# A nanobody against a bacterial ribonuclease P protein

The starting design is a 113-residue nanobody that lies across a sheet of its target, the ribonuclease P protein component of a Patescibacteria bacterium, and extends to a neighbouring helix. All structures and effects described here come from calculation, not experiment.

Target sequence: MLKRKHRLPVRAKITRSSSHKSRTFRLIIYKNNNPFSRFGFVIGKKIDKRAVVRNRTKRVMRSCIEEMLPKIENGYDMLFILQKNAVGQKRESFYSEIENLFKELKLIK

Starting nanobody: EVQLVESGGGVVQPGGSLRLSCVASRIDISDLVMAWYRQTPGNQRDWLATIDDDGDLYYADSVKGRFTVSRDNAKNTVYLQMNSLRPEDTALYYCRDEGDDYWGQGTLVTVSS

Residues are numbered sequentially along each chain, not by an antibody scheme. In CDR1, the backbone of Asp31 hydrogen-bonds to that of target Lys45 and Lys46. Val33, along with Asp52 and Tyr58 of CDR2, covers target Val42, while framework Trp47 rests against target Ile28 and Tyr30. The acidic CDR3 forms salt bridges with target Lys21, Arg26 and Lys46.

Each variant is built on and compared with the reference, the best design up to that point.

## Val33→Leu and Asp97→Lys

This pair is predicted to be damaging. In the reference, CDR1 Val33 touches target Val42, and CDR3 Asp97 pairs with target Lys46. The variant has no reliable placement. A lysine facing a lysine could replace attraction with repulsion, but the two mutations are not separated here, and neither is kept.

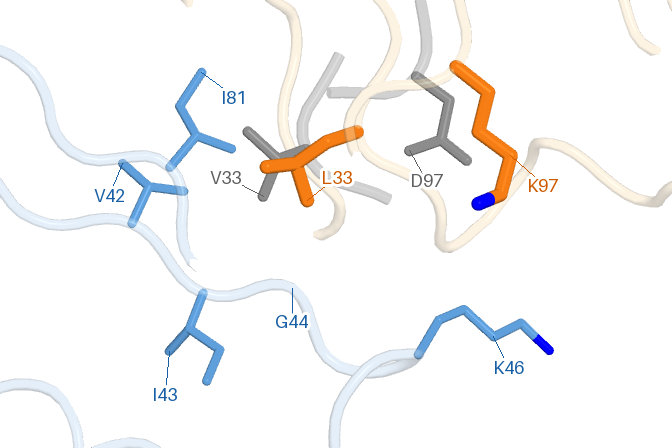
Val33→Leu and Asp97→Lys near target Val42 and Lys46, with old side chains in gray, new ones in orange and target residues in blue. In every panel, a dashed line is a polar contact in that particular model; a bond that most other predictions lack is treated as absent in the text.

## Leu32→Tyr

Tyrosine at this CDR1 position is predicted to bind better. Like leucine, it lies against target Lys46, and its ring may offer a broader surface to the lysine's long side chain. Framework Asp46 gains a hydrogen bond to the backbone of target Ser17. Meanwhile, Ile27 and Asp97 lose their contacts with target Lys46, and Glu98 loses its backbone hydrogen bond to target Gln83, so the contacts alone do not explain the gain. This variant becomes the reference.

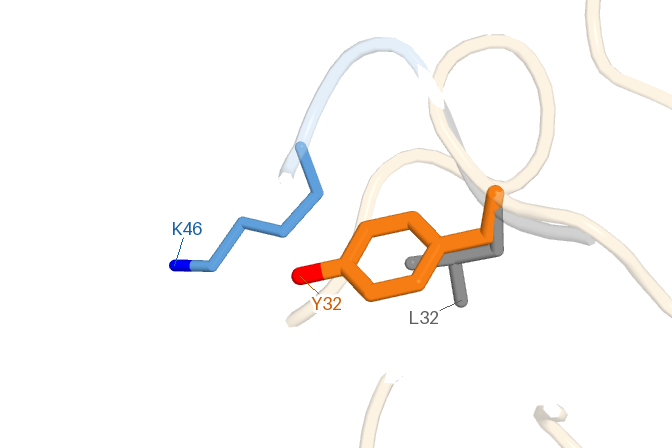
Leu32→Tyr beside target Lys46.

## Val33→Leu

On its own, this mutation is strongly disfavored by the calculation. Valine sits against target Val42, whereas the leucine variant finds no dependable binding mode. Both side chains are hydrophobic, which suggests that leucine's shape or greater reach fits poorly among the present neighbours. The reference stands.

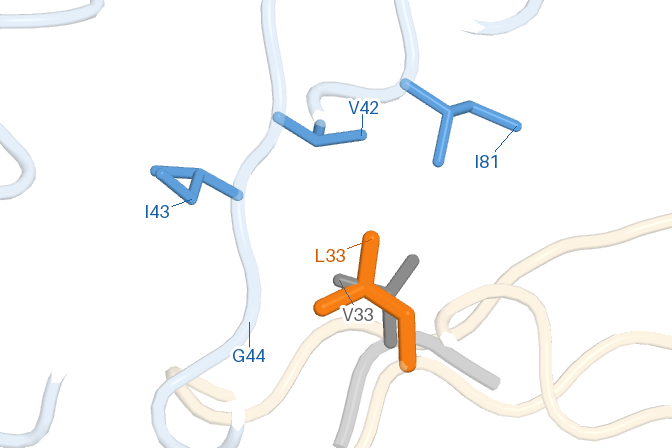
Val33→Leu near target Val42, Ile43, Gly44 and Ile81.

## Ser30→Ala and Thr50→Ser

Together these mutations are predicted to be very damaging. CDR1 Ser30 only grazes target Lys45, while CDR2 Thr50 touches target Leu79. Serine lacks threonine's methyl group and may cover that leucine less well, though the variant cannot be positioned reliably enough to tell. Both are dropped.

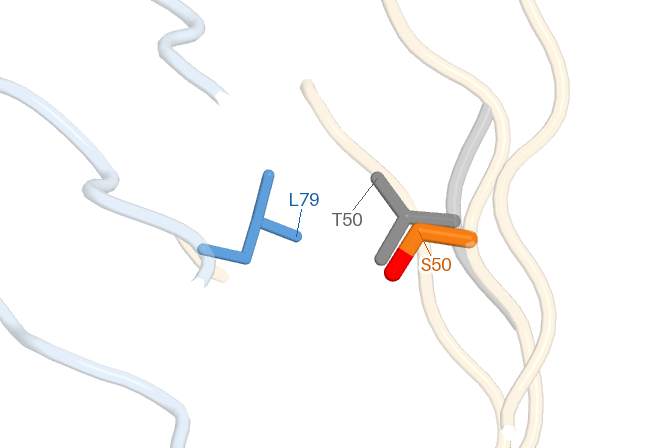
Thr50→Ser beside target Leu79.

## Asp53→Asn and Glu98→Asp

The variant is predicted to bind much worse. CDR2 Asp53 lies against target Gly44 and Lys45, and CDR3 Glu98 pairs with target Arg26 while touching target Ile81. One mutation removes a negative charge near a basic helix, and the other shortens a side chain. Either could contribute to the lack of a well-defined complex, and the reference is unchanged.

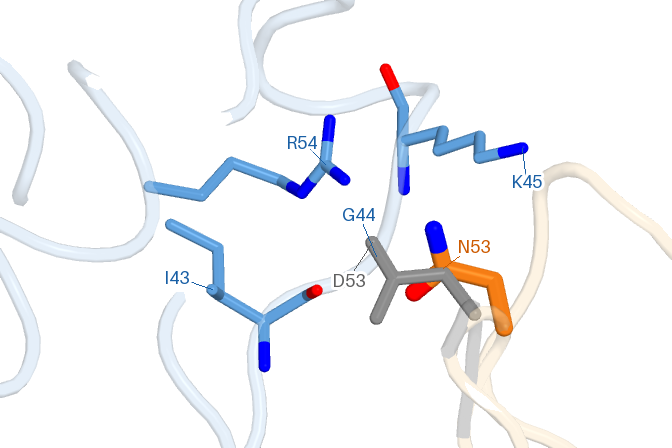
Asp53→Asn near target Ile43, Gly44, Lys45 and Arg54.

## Asp52→Met and Glu98→Asn

The calculation strongly disfavors this combination. Asp52 contacts target Val42, so methionine might seem a good hydrophobic match, yet no credible arrangement emerges. Asparagine at 98 cannot form the salt bridge to target Arg26 and may also cover target Ile81 poorly. The responsibility cannot be divided, and both are discarded.

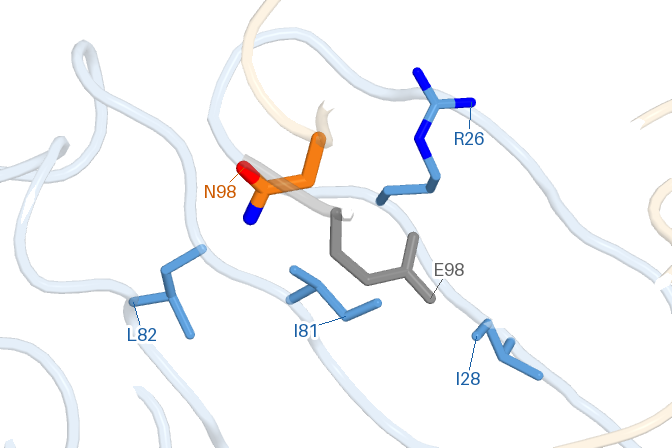
Glu98→Asn near target Arg26, Ile28 and Ile81.

## Asp31→Ala

Alanine here is predicted to bind worse. The backbone hydrogen bonds to target Lys45 and Lys46 survive, but the aspartate's packing against Lys45 disappears, as does the distant contact of framework Asn43 with target Arg16. The side chain therefore seems to contribute beyond its backbone, perhaps through both contact area and charge. Asp31 stays.

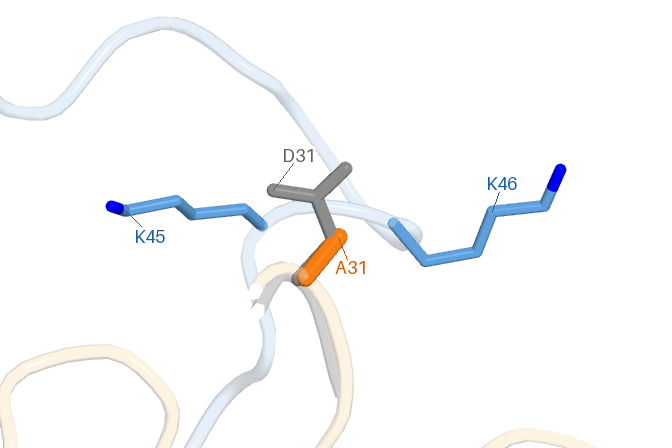
Asp31→Ala beside target Lys45 and Lys46.

## Asp54→Glu, Glu98→Asp, Asp100→Tyr and Asp101→Tyr

This set is predicted to be highly damaging. In the reference, CDR2 Asp54 just brushes target Arg54 and Lys58, Glu98 bridges to target Arg26, and CDR3 Asp100 and Asp101 have no persistent partner. The variant's position is unresolved. Exchanging two acids for bulky rings could weaken the general attraction to this basic target, although the other mutations may matter too. None is carried forward.

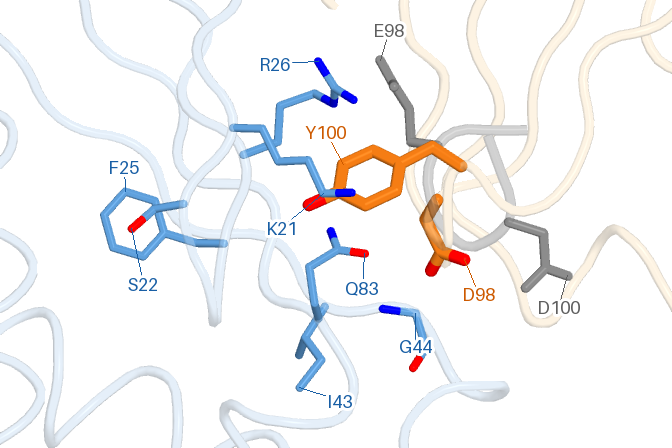
Glu98→Asp and Asp100→Tyr near target Lys21, Arg26 and Gln83.

## Tyr32→His and Asp52→Glu

Much worse binding is predicted for this pair. Tyr32 rests against target Lys46 and Asp52 against target Val42. Histidine offers a smaller ring and glutamate pushes a charge farther toward a nonpolar surface, but with no trustworthy model of the complex these explanations remain conjecture. The reference is retained.

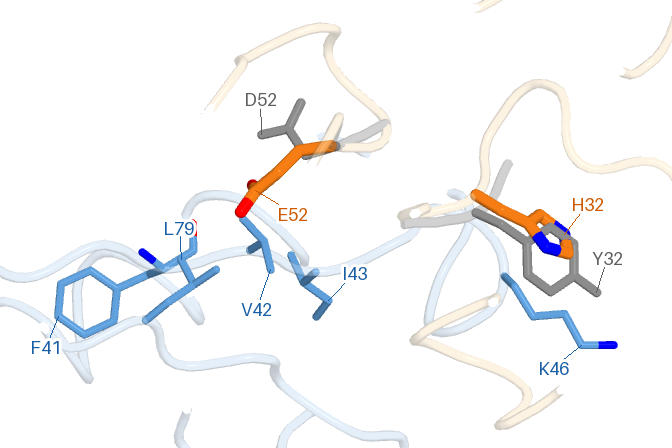
Tyr32→His and Asp52→Glu, laid onto the reference pose, near target Val42, Lys46 and Leu79.

## Thr50→Ser and Arg96→Tyr

These mutations are heavily disfavored by the calculation. CDR3 Arg96 sits close to the like charge of target Arg26, so replacing it might be expected to relieve repulsion. However, the variant does not settle into a reliable position. Thr50→Ser again trims a side chain that touches target Leu79, which obscures the tyrosine's own effect. Neither is adopted.

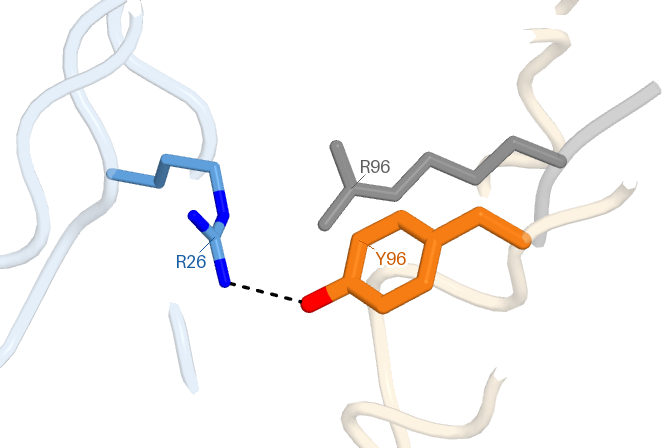
Arg96→Tyr beside target Arg26.

## Asp53→Tyr and Arg96→Tyr

The double tyrosine variant is predicted to bind far worse. It puts a large neutral ring where Asp53 meets target Gly44 and Lys45, and again removes the positive charge near target Arg26. No convincing complex results. Crowding or lost charge at 53 is plausible, but so is a need for Arg96, and both original residues stay.

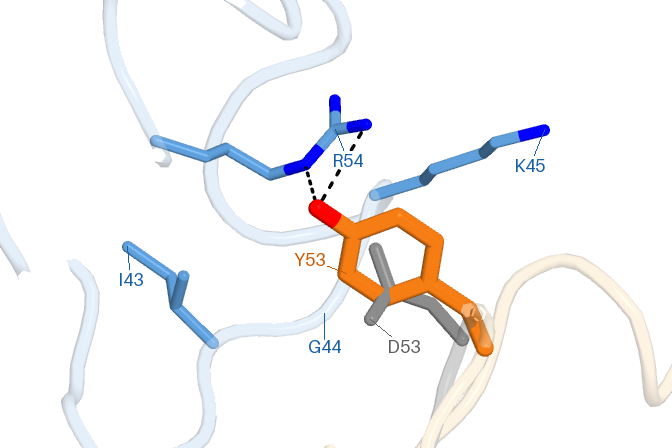
Asp53→Tyr near target Gly44, Lys45 and Arg54.

## Tyr58→Asn and Arg96→Gly

A severely damaging effect is predicted. Tyr58 covers target Val42 and Leu79, a nonpolar patch that small, polar asparagine probably suits poorly. Glycine removes the like charge near target Arg26 but may loosen CDR3. The binding mode becomes uncertain, and the pair is set aside.

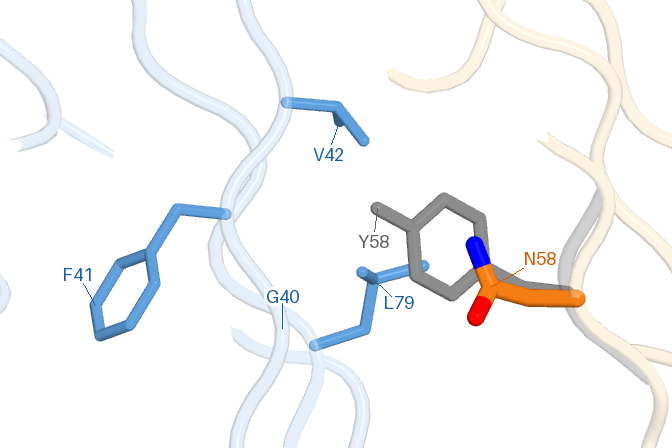
Tyr58→Asn, laid onto the reference pose, near target Val42 and Leu79.

## Ser30→Phe, Asp31→Asn, Tyr32→Thr and Arg96→Lys

This variant is predicted to bind worse. Phe30 is as peripheral to target Lys45 as serine was, Asn31 preserves the aspartate's backbone bonds and packing, and Lys96 remains near target Arg26. The clearest local change is at 32, where threonine gives up the contact with target Lys46 and only skims target Gly44. Asp100 now pairs with target Lys46, while Asp46 loses its bond to target Ser17. The result is consistent with a useful role for Tyr32 without isolating it, and the reference holds.

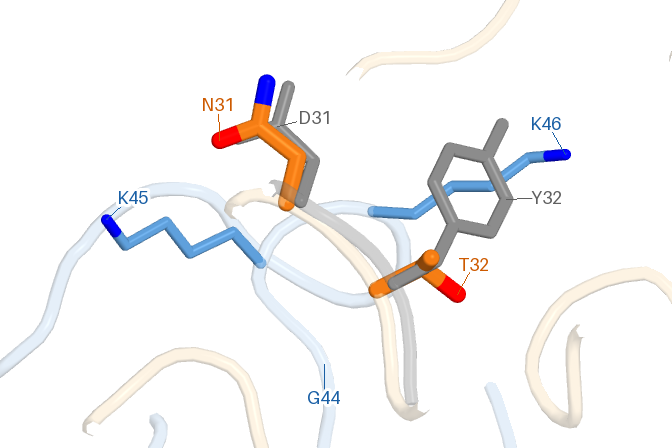
Asp31→Asn and Tyr32→Thr near target Gly44, Lys45 and Lys46.

## Val33→Ile and Tyr58→Asn

The calculation weighs heavily against this pair. Both original residues touch target Val42, and Tyr58 also reaches target Leu79. Enlarging one while making the other small and polar may spoil their joint fit, though the variant yields no secure placement to show it. Neither mutation is kept.

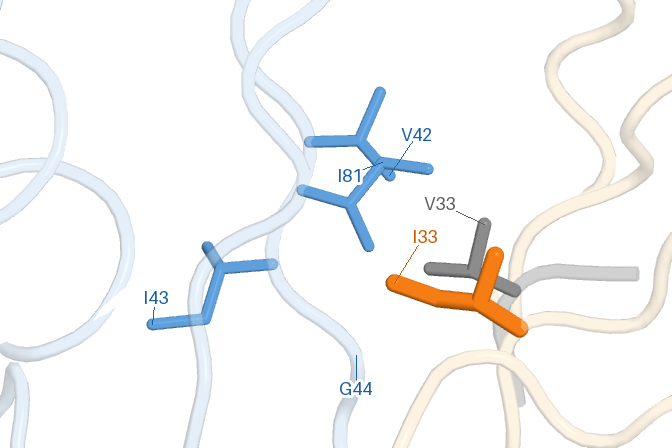
Val33→Ile near target Val42, Ile43, Gly44 and Ile81.

## Val33→Leu, Asp53→Glu, Tyr58→Ile and Glu98→Pro

This combination is predicted to be advantageous. Leu33 extends valine's contact with target Val42 to Ile43 and Gly44. Glu53 leaves target Gly44 and Lys45, instead touching target Ile43, hydrogen-bonding to its backbone and forming a salt bridge with target Lys58. The longer acid apparently reaches partners that aspartate does not.

Ile58 has only slight contact with target Val42 and Leu79, and Pro98 stays against target Ile81 without the salt bridge to Arg26. Elsewhere, Asp31 pairs with target Lys49, Asp97 regains target Lys46, and the Gly99 backbone bonds to target Arg26.

Leu33 was strongly disfavored alone, so its value evidently depends on its companions. Smaller side chains at 58 and 98 may let the surfaces settle differently, but no single mutation can be credited. All four enter the new reference.

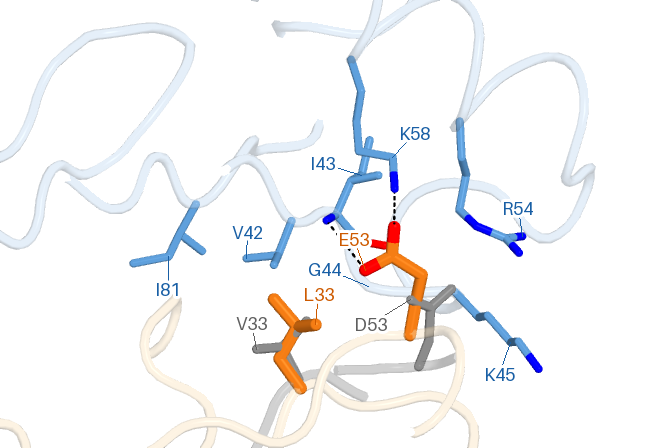
Val33→Leu and Asp53→Glu near target Val42, Ile43, Gly44 and Lys58.

## Ser30→Lys and Tyr59→Ser

Better binding is predicted with these two mutations. Before and after, position 30 is marginal to target Lys45 and CDR2 position 59 is marginal to target Tyr30. Asp31 gains packing against target Lys45, and framework Thr40 loses a hydrogen bond to target Arg16. These changes offer no clear explanation for the improvement. Both mutations are carried forward.

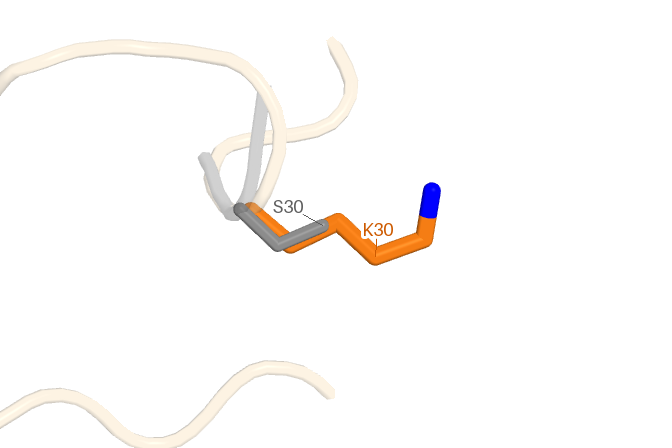
Ser30→Lys, with no target residue near enough to be drawn.

## The resulting design

The best design carries Ser30→Lys, Leu32→Tyr, Val33→Leu, Asp53→Glu, Tyr58→Ile, Tyr59→Ser and Glu98→Pro. It is predicted to bind far better than the starting nanobody, although confidence in its modelled interface is only moderate.

Final nanobody: EVQLVESGGGVVQPGGSLRLSCVASRIDIKDYLMAWYRQTPGNQRDWLATIDEDGDLISADSVKGRFTVSRDNAKNTVYLQMNSLRPEDTALYYCRDPGDDYWGQGTLVTVSS

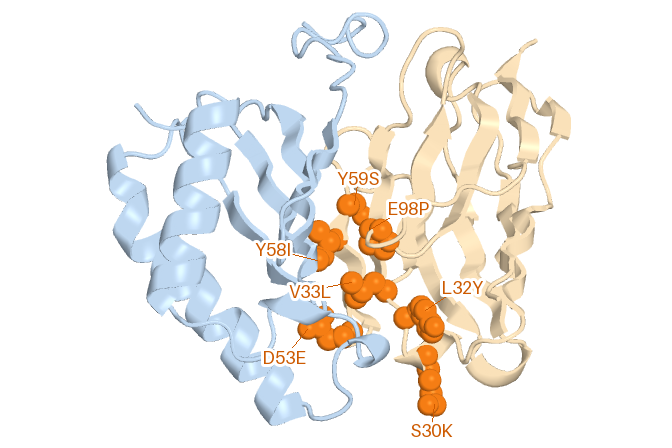
The final complex, with the target in pale blue, the nanobody in pale orange and the side chains that differ from the start as orange spheres.

## What the predictions favor

The calculations favor nonpolar contact at the centre of this site. Leu33 covers target Val42 through Gly44, Pro98 meets target Ile81, and framework Trp47, never varied, spans target Ile28, Tyr30 and Leu79. At the target's Lys45–Lys46 helix, the preferred residues are aspartate at 31, with its backbone hydrogen bonds, and tyrosine at 32. Only these two preferences are supported by single mutations that leave a defined complex.

Acids suit the basic rim. In the final model, Glu53 pairs with target Lys58, Asp97 and Asp100 with target Lys46, and Asp101 with target Lys21 and Arg26. Framework Asp46 and Asp61 pair with target Arg16 and Arg38, respectively. Charge is not an absolute rule, since the favored design loses Glu98 and gains a peripheral Lys30.

The predictions argue against alanine at 31 and against introducing Leu33 without accompanying changes. More tentatively, because they appear only in combinations, they discourage neutral residues at 53, short polar ones at 58 or 98, lysine at 97, and replacement of Thr50, Asp52 or Arg96, despite the last one's like-charged neighbour. Above all, they favor treating positions 33, 53, 58 and 98 as a group.